The target is the UPF0336 protein GEV09_07235, with the sequence: MPLDSSFIGRSYPPTAAYSVGREKIREFADAIGDDDPVLRDADAARAAGHRDVIAPPTFAIVVSLRSWQTLLDDPELGLDYSRVVHREQSFTHHRPIRAGDELVTTVHVDDIRSAAGNDFLTVRSEVADASGEPVTTARSTLVARGTSDQQGSA

The starting design is an 84-residue minibinder, with the sequence: PIKVEKYEPKIYENKKGEFELHAEHPDEREWSDGYPPNLPARIGPLIKKFKTKEEAEKFIEENEELIEKEFEKFQERLHEIVLG

Backbone model:
């Protein structure tokens, strides 16, 4: 069943604040094999000019994946996540995410298009700090497989 | 959990002259306003280090299934990090 194009331009309510901890940053840095001291040693991070340990640039994937829950659970969108794969990912950073951040994220559906029997969903996660200042924009392409082949379905 | 469609094996030379094999989400974009310029944008695990680039390249050719499994483990670990 094709995704409803009326969802283009829709946004979901902001998430609850996500508290960024040093240990979570370390877990992610370990998972990607990056041992840079600024990612795990507060003194090294401060010597480099940061308030605290900073997250790797791609740590924003943790925040953006958490932000998708409302979109994935939307019964009107009707996304069957068993048929969804994550294809493209990009980030625009205004500053590094750092330990101590309280991040609030708003998810937007920027585009829905169909090709080769699949629907392509472009999702944008706008991540802001507790003061409302932008931190990161994450853009993702999700592919819902086999959705466009079912002509005439409601 | 939503899985990444595919990964790309990538080889990097580190400061010690070692060759690191990573399996990465084919993310084409890093924008690091304010990030230190040497922090790489990776979504994927370090697989193994080698003394030469040739050894890393041969490992890729001979171990496609192992590298794929390591990327799958990374995706599971990522989802655990997200949930915790």
């Amino acid at each position: 069943m094709p995704l409803d194009s009326s969802f283009i331009g829709r946004s979901y309510p902001p998430t609850a604040a996500y508290s960024v901890g040093r240990e979570k940053i370390r877990e992610f840095a370990d998972a990607i094999g990056d041992d840079d001291p600024v990612l795990r040693d507060a003194d090294a991070a401060r010597a480099a000019g940061h308030r605290d340990v900073i997250a790797p640039p791609t740590f924003a994937i943790v925040v953006s994946l958490r932000s998708w829950q409302t979109l994935l659970d939307d019964p009107e969108l009707g996304l069957d996540y068993s048929r969804v794969v994550h294809r493209e990912q990009s980030f625009t950073h205004h500053r590094p995410i750092r330990a101590g951040d309280e991040l609030v994220t708003t998810v937007h559906v920027d585009d829905i298009r169909s090709a080769a029997g699949n629907d392509f969903l472009t999702v944008r996660s706008e991540v802001a700090d507790a003061s409302g200042e932008p931190v990161t924009t994450a853009r993702s392409t999700l592919v819902a497989r086999g959705t466009s082949d079912q002509q005439g379905s409601a | 959990p939503i899985k990444v469609e595919k990964y790309e094996p990538k080889i990097y030379e580190n400061k010690k002259g070692e060759f690191e094999l990573h399996a990465e989400h084919p993310d084409e974009r890093e924008w690091s306003d304010g990030y230190p310029p040497n922090l790489p944008a990776r979504i994927g695990p370090l697989i193994k280090k080698f003394k030469t680039k040739e050894e890393a390249e041969k490992f890729i050719e001979e171990n496609e299934e192992l590298i794929e499994k390591e990327f799958e483990k990374f995706q599971e670990r990522l989802h655990e990090i997200v949930l915790g």

The site on the target combines a strand running from Val84 to His93, neighbouring loops, and a helical surface where hydrophobic residues such as Phe28, Ile32, Ile61 and Val62 lie alongside the charged Lys24 and Glu27. All structures and outcomes described here are model predictions, and experiments might show otherwise. Each trial alters the template, meaning the best design so far, which is replaced only when a variant improves on it.

## Trial 1: K3I+R42E

With K3I+R42E, the binder is predicted to fall far short of the starting design. In the template, these two loop residues bond through their backbones, Lys3 to target His86 and Arg42 to target Thr58. The variant cannot be placed reliably on the target. Reversing a charge near target Asp34 could cause repulsion, but neither change is tested alone.

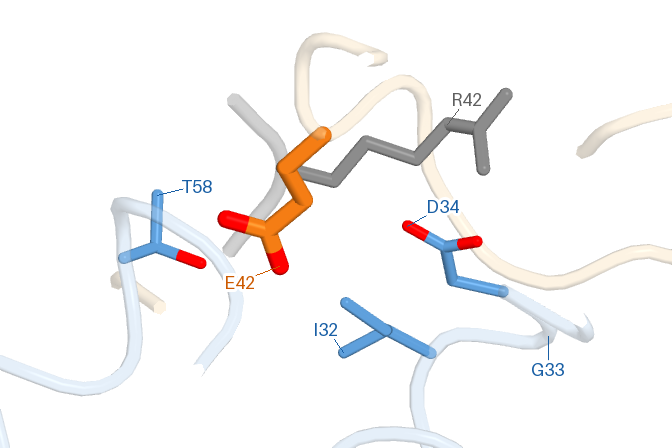
R42E beside target Ile32, Asp34 and Thr58, with the old side chain in gray, the new one in orange and target residues in blue. In every panel, a dashed line is a polar contact in that particular model; the text goes by what most predictions agree on, which may be fewer bonds.

## Trial 2: I43N+F74L

When I43N+F74L is present, the binder's hold is expected to loosen greatly. Binder loop residue Ile43 rests against target Thr58, Ile61 and Phe91, whereas the polar asparagine only grazes Thr58. In the binder's second helix, Leu74 loses the contacts that phenylalanine makes with target Ala31 and Ile32. New salt bridges to target Asp34 and Asp36 apparently cannot replace this hydrophobic packing.

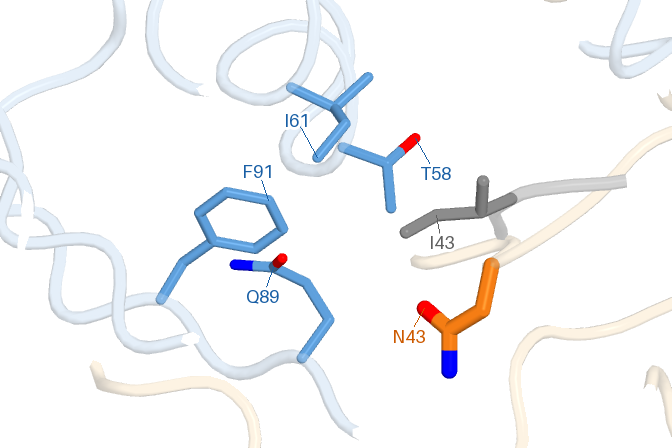
I43N with target Thr58, Ile61, Gln89 and Phe91.

## Trial 3: K3M+Y35W

K3M+Y35W is predicted to leave the binder about as potent as the template. Met3 keeps the backbone hydrogen bond to target His86, which needs no particular side chain. In a binder loop, Trp35 gives up tyrosine's hydrogen bonds and some of its packing but lies against target His93, Arg95 and Pro96, perhaps an even exchange.

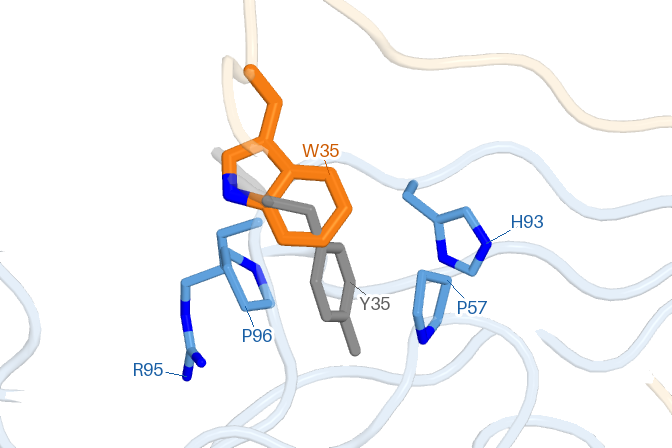
Y35W near target Pro57, His93, Arg95 and Pro96, with the old binder laid onto the new pose.

## Trial 4: P1M+V4F

With P1M+V4F, the modelled binder outperforms the template. In its N-terminal loop, Val4 scarcely reaches target His86, while the larger Phe4 packs against both His86 and Ile61. Met1 only brushes target Tyr81, so the aromatic ring is the likelier contributor, although the pair is not separated. Binder Glu28 also gains a backbone hydrogen bond with target Phe91. Both changes are carried forward.

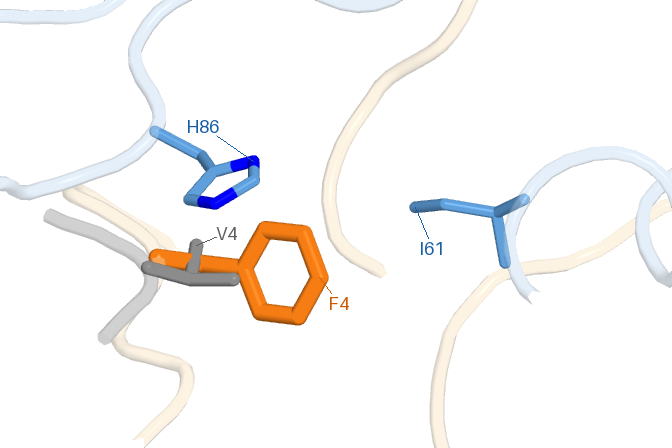
V4F with target Ile61 and His86.

## Trial 5: R29T

Provided R29T is present, the predicted hold tightens. On the binder's third strand, Arg29 lightly touches target Phe91 and His93; threonine adds equally faint contacts with Pro57 and Thr58. Elsewhere, binder Trp31, Pro37 and Pro40 gain packing on target Pro96, Ile54 and Asp34, respectively. A short, strand-favouring side chain may let this region settle closer. The change joins the template.

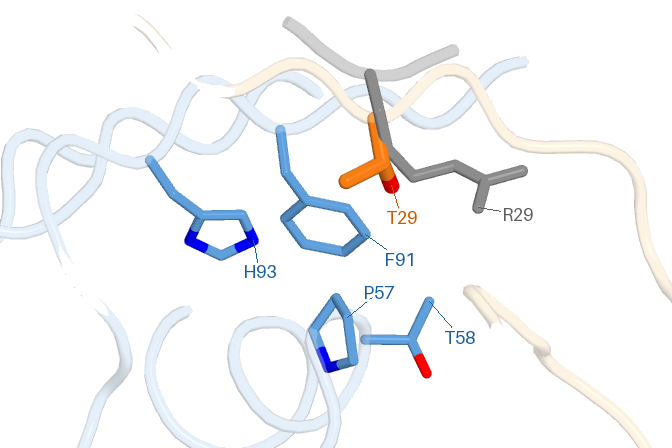
R29T with target Pro57, Thr58, Phe91 and His93.

## Trial 6: D33N+F74L

D33N+F74L is predicted to render the binder far less potent. Binder loop position 33 makes little contact as either residue. Leu74 still meets target Ala31 but no longer Ile32, suggesting that leucine is too small to cover the patch spanned by the phenyl ring.

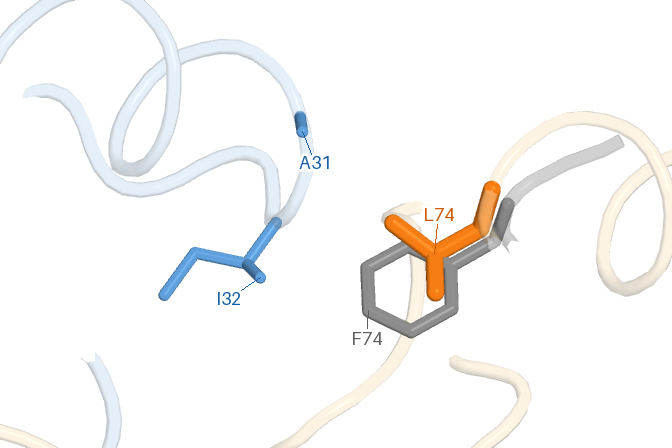
F74L with target Ala31 and Ile32.

## Trial 7: L78Y+I81Y

Carrying L78Y+I81Y, the binder is computed to underperform the template by a wide margin. Both positions lie in its second helix. Tyr78 preserves the packing on target Phe28 and Ile61. Binder Tyr81 retains only target Glu27, losing Val62 and both the packing and the hydrogen bond at Lys24. The bulkier rings may keep the helix from seating well.

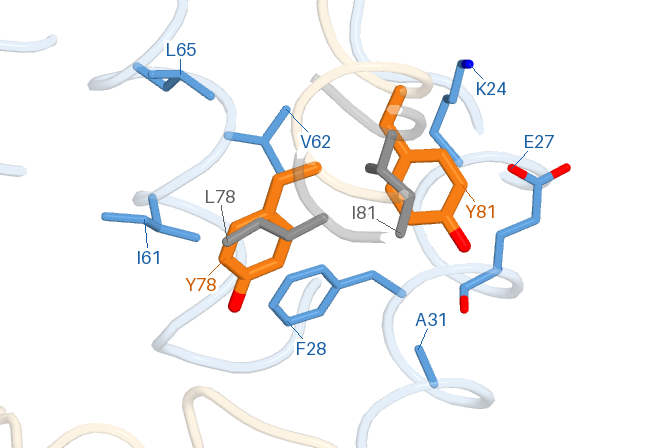
L78Y+I81Y with target Lys24, Glu27, Phe28, Ile61 and Val62.

## Trial 8: D27V+S32V

With D27V+S32V in place, the binder's hold is expected to stay about the same. Val27 extends its loop's contact from target Gln89 to Thr58 and Phe91. Val32, also in a loop, keeps the backbone pairing with target His93 but trades serine's other hydrogen bonds for packing on His94. Gains and losses may cancel, and the template stands.

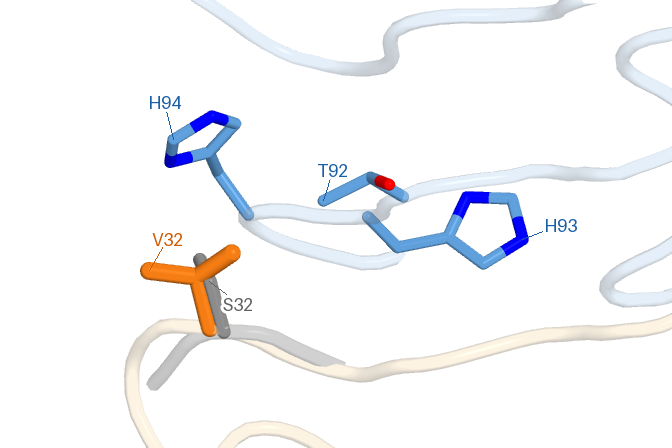
S32V with target Thr92, His93 and His94.

## Trial 9: E28D

The E28D variant performs like the template in the predictions. This binder strand residue pairs with target Gln89 and Phe91 through main-chain hydrogen bonds. Shortening the side chain leaves them intact, which probably explains the tolerance.

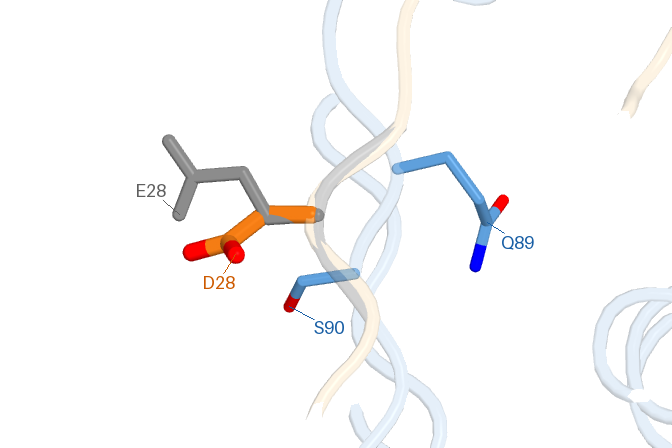
E28D with target Gln89 and Ser90.

## Trial 10: E30W+D33E

Given E30W+D33E, the predicted hold loosens. In the template, strand residue Glu30 pairs with target Phe91 and His93 and hydrogen-bonds to Thr92. In the variant, Glu33 takes over these contacts, while Trp30 moves against target Thr58, Gln89 and Phe91. The binder strand has thus slipped along its partner, into what appears to be a less favourable register.

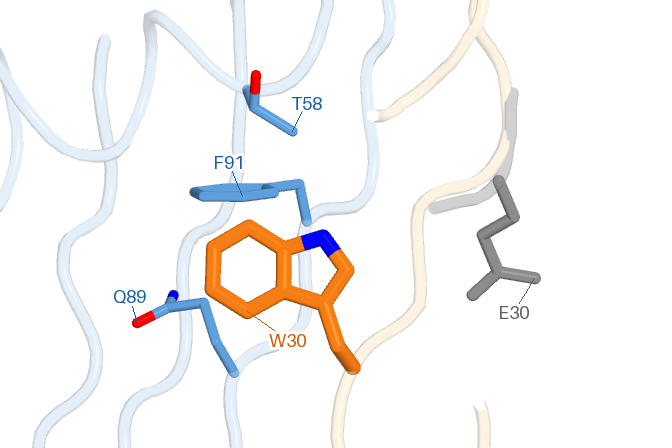
E30W near target Thr58, Gln89 and Phe91, with the old binder laid onto the new pose.

## Trial 11: F4L+I81Y

F4L+I81Y is expected to make the binder much less potent. Leu4 keeps target His86 but loses Ile61. Binder Tyr81 this time retains isoleucine's packing partners and adds target Phe28, hydrogen-bonding to the Glu27 backbone instead of to Lys24. Binder Leu78, however, loses Phe28, so the tyrosine may gain its contact at a neighbour's expense.

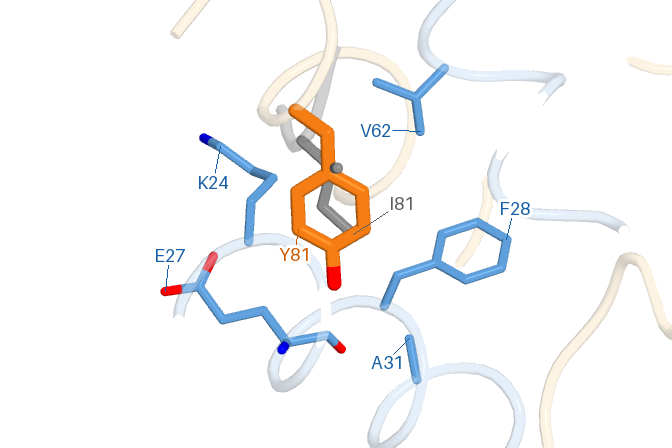
I81Y with target Lys24, Glu27, Phe28 and Val62.

## Trial 12: F4Y+L39F

With F4Y+L39F, the modelled binder falls far below the template. Tyr4 stays on target His86 but loses Ile61, perhaps because its hydroxyl suits that nonpolar surface poorly. Binder loop residue Phe39 gains target Pro56 but gives up Asp36 and Val38, which leucine reaches. Either change could account for the decline.

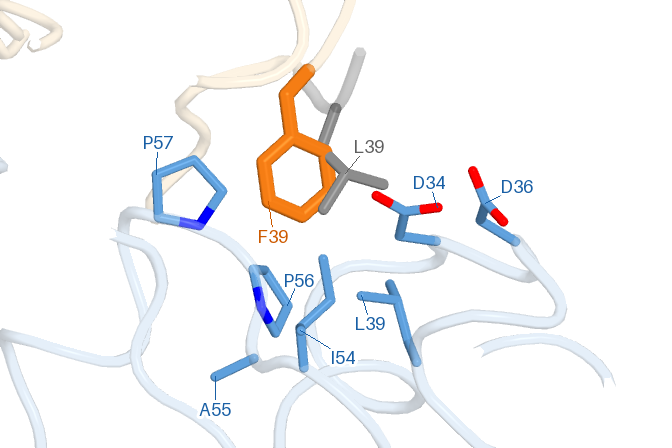
Binder L39F with target Asp36, Leu39, Ile54, Pro56 and Pro57.

## Trial 13: R77G+I81S

When R77G+I81S is present, the computed hold weakens sharply. Gly77 removes the salt bridge to target Glu27, and Ser81 merely grazes Lys24, where isoleucine covers target Lys24, Glu27 and Val62. Glycine may also destabilise the binder helix that presents both positions.

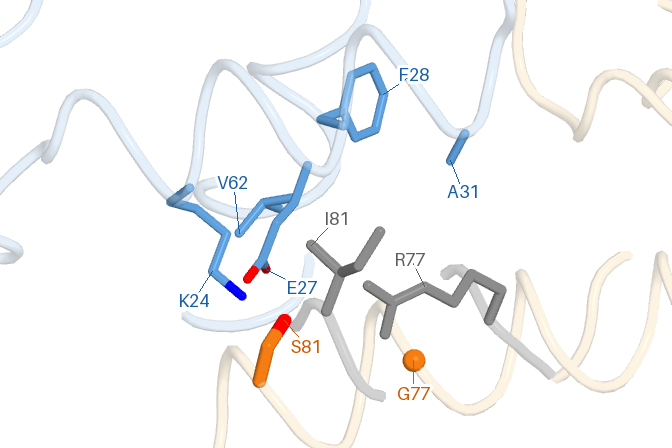
R77G+I81S with target Lys24, Glu27 and Val62.

## Trial 14: D33H+F74L

D33H+F74L is predicted to leave the binder far less potent. His33 remains marginal, near target Thr92 and His93, while Leu74 loses Ile32 and hardly reaches Ala31. Binder Glu5 also loses its bonds to target His86 and Arg87. F74L has now accompanied a large loss with three different partners, which implicates it without isolating it.

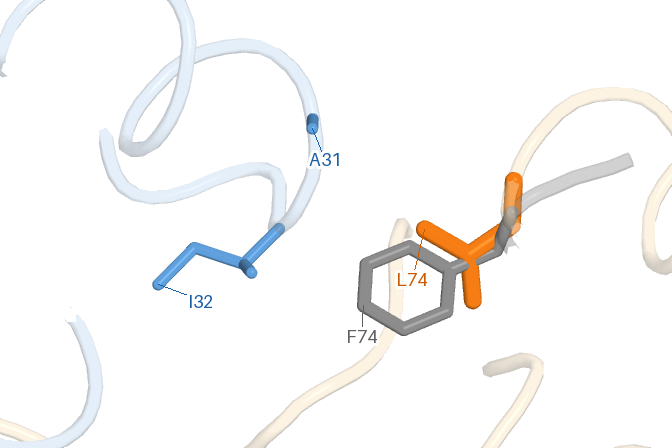
F74L beside target Ala31 and Ile32.

## Trial 15: E5S+T29V

With E5S+T29V, the binder is computed to perform like the template. Loop residue Ser5 lacks the salt bridge to target Arg87 but keeps the backbone pairing with His86 and adds a hydrogen bond there. Val29 packs against target Pro57 and Phe91. Valine resembles threonine in shape, so compactness may matter more here than the hydroxyl. Neither change is kept.

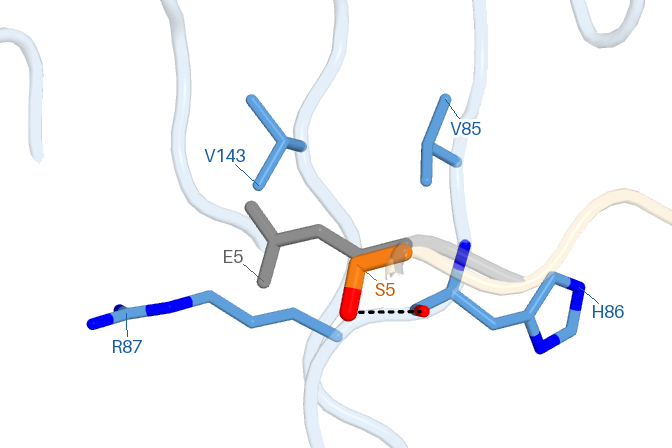
E5S with target Val85, His86, Arg87 and Val143.

## Trial 16: E30K

With E30K present, the predicted hold is essentially unchanged. Lys30 loses glutamate's contacts with target Thr92 but preserves the backbone pairing with Phe91 and His93. Tolerance of a charge reversal suggests that this binder position contributes mainly through its backbone.

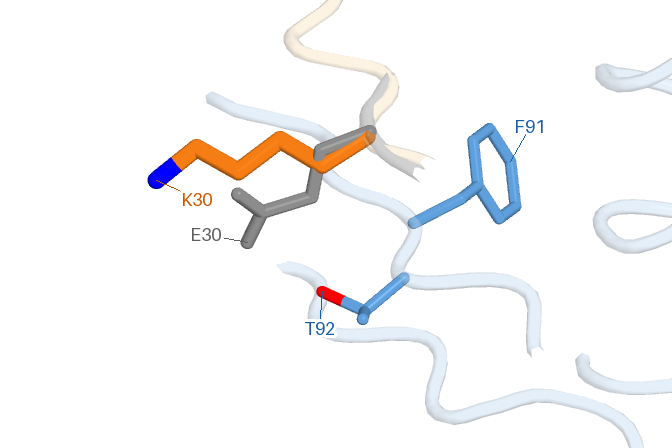
E30K with target Phe91 and Thr92.

## Trial 17: D27V+V82E

D27V+V82E is expected to leave the binder about equally potent. Val27 again adds packing on target Thr58 and Phe91. Near the binder's C-terminus, Glu82 loses target Val62 but retains Leu65 and Arg66, whose positive charge may help accommodate an acid. The template is retained.

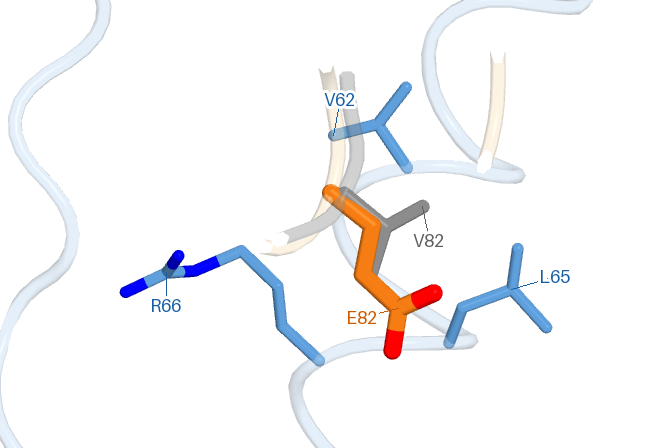
V82E with target Val62, Leu65 and Arg66.

## Trial 18: R77M

The R77M variant is predicted to underperform the template. Met77 still lies against target Glu27 but cannot form arginine's salt bridge, and binder Ile81 loses its backbone hydrogen bond to target Lys24. Because this change is made alone, it suggests that the charge pair helps anchor the helix.

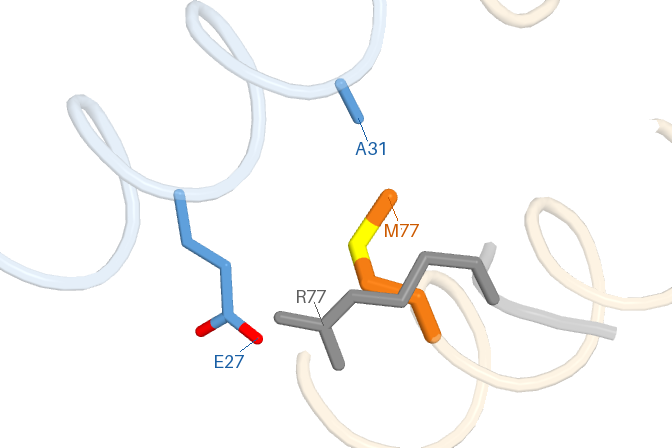
R77M with target Glu27 and Ala31.

## The final design and the target's preferences

The best design is that of trial 5, which carries P1M+V4F+R29T and is predicted to bind far better than the start. Its sequence is: MIKFEKYEPKIYENKKGEFELHAEHPDETEWSDGYPPNLPARIGPLIKKFKTKEEAEKFIEENEELIEKEFEKFQERLHEIVLG

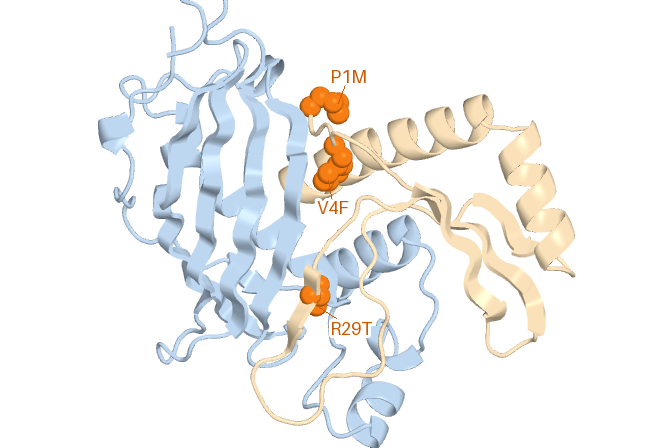
The final complex, with the target in pale blue, the binder in pale orange and side chains that differ from the start as orange spheres.

The predictions favour a binder that pairs its backbone with the target strand, through positions 3 and 5 at target His86 and positions 28, 30 and 32 from target Gln89 to His93. These positions accept some variety of side chain, provided the register holds. Beside them, the preferred binders have phenylalanine at 4, reaching target Ile61, and a compact threonine or valine at 29.

Side-chain identity appears to matter more against the target's helices. The favoured binder has aliphatic Leu39 and Ile43 with Arg42 in its loop, aromatic Phe74 over target Ala31 and Ile32, positive Arg77 opposite target Glu27, and aliphatic Leu78 and Ile81. Although most of the evidence comes from paired changes, the predictions argue against leucine or tyrosine at 4, tryptophan at 30, a ring at 39 or 78, an acid at 42, a polar residue at 43, a smaller residue at 74, loss of charge at 77, and tyrosine or serine at 81.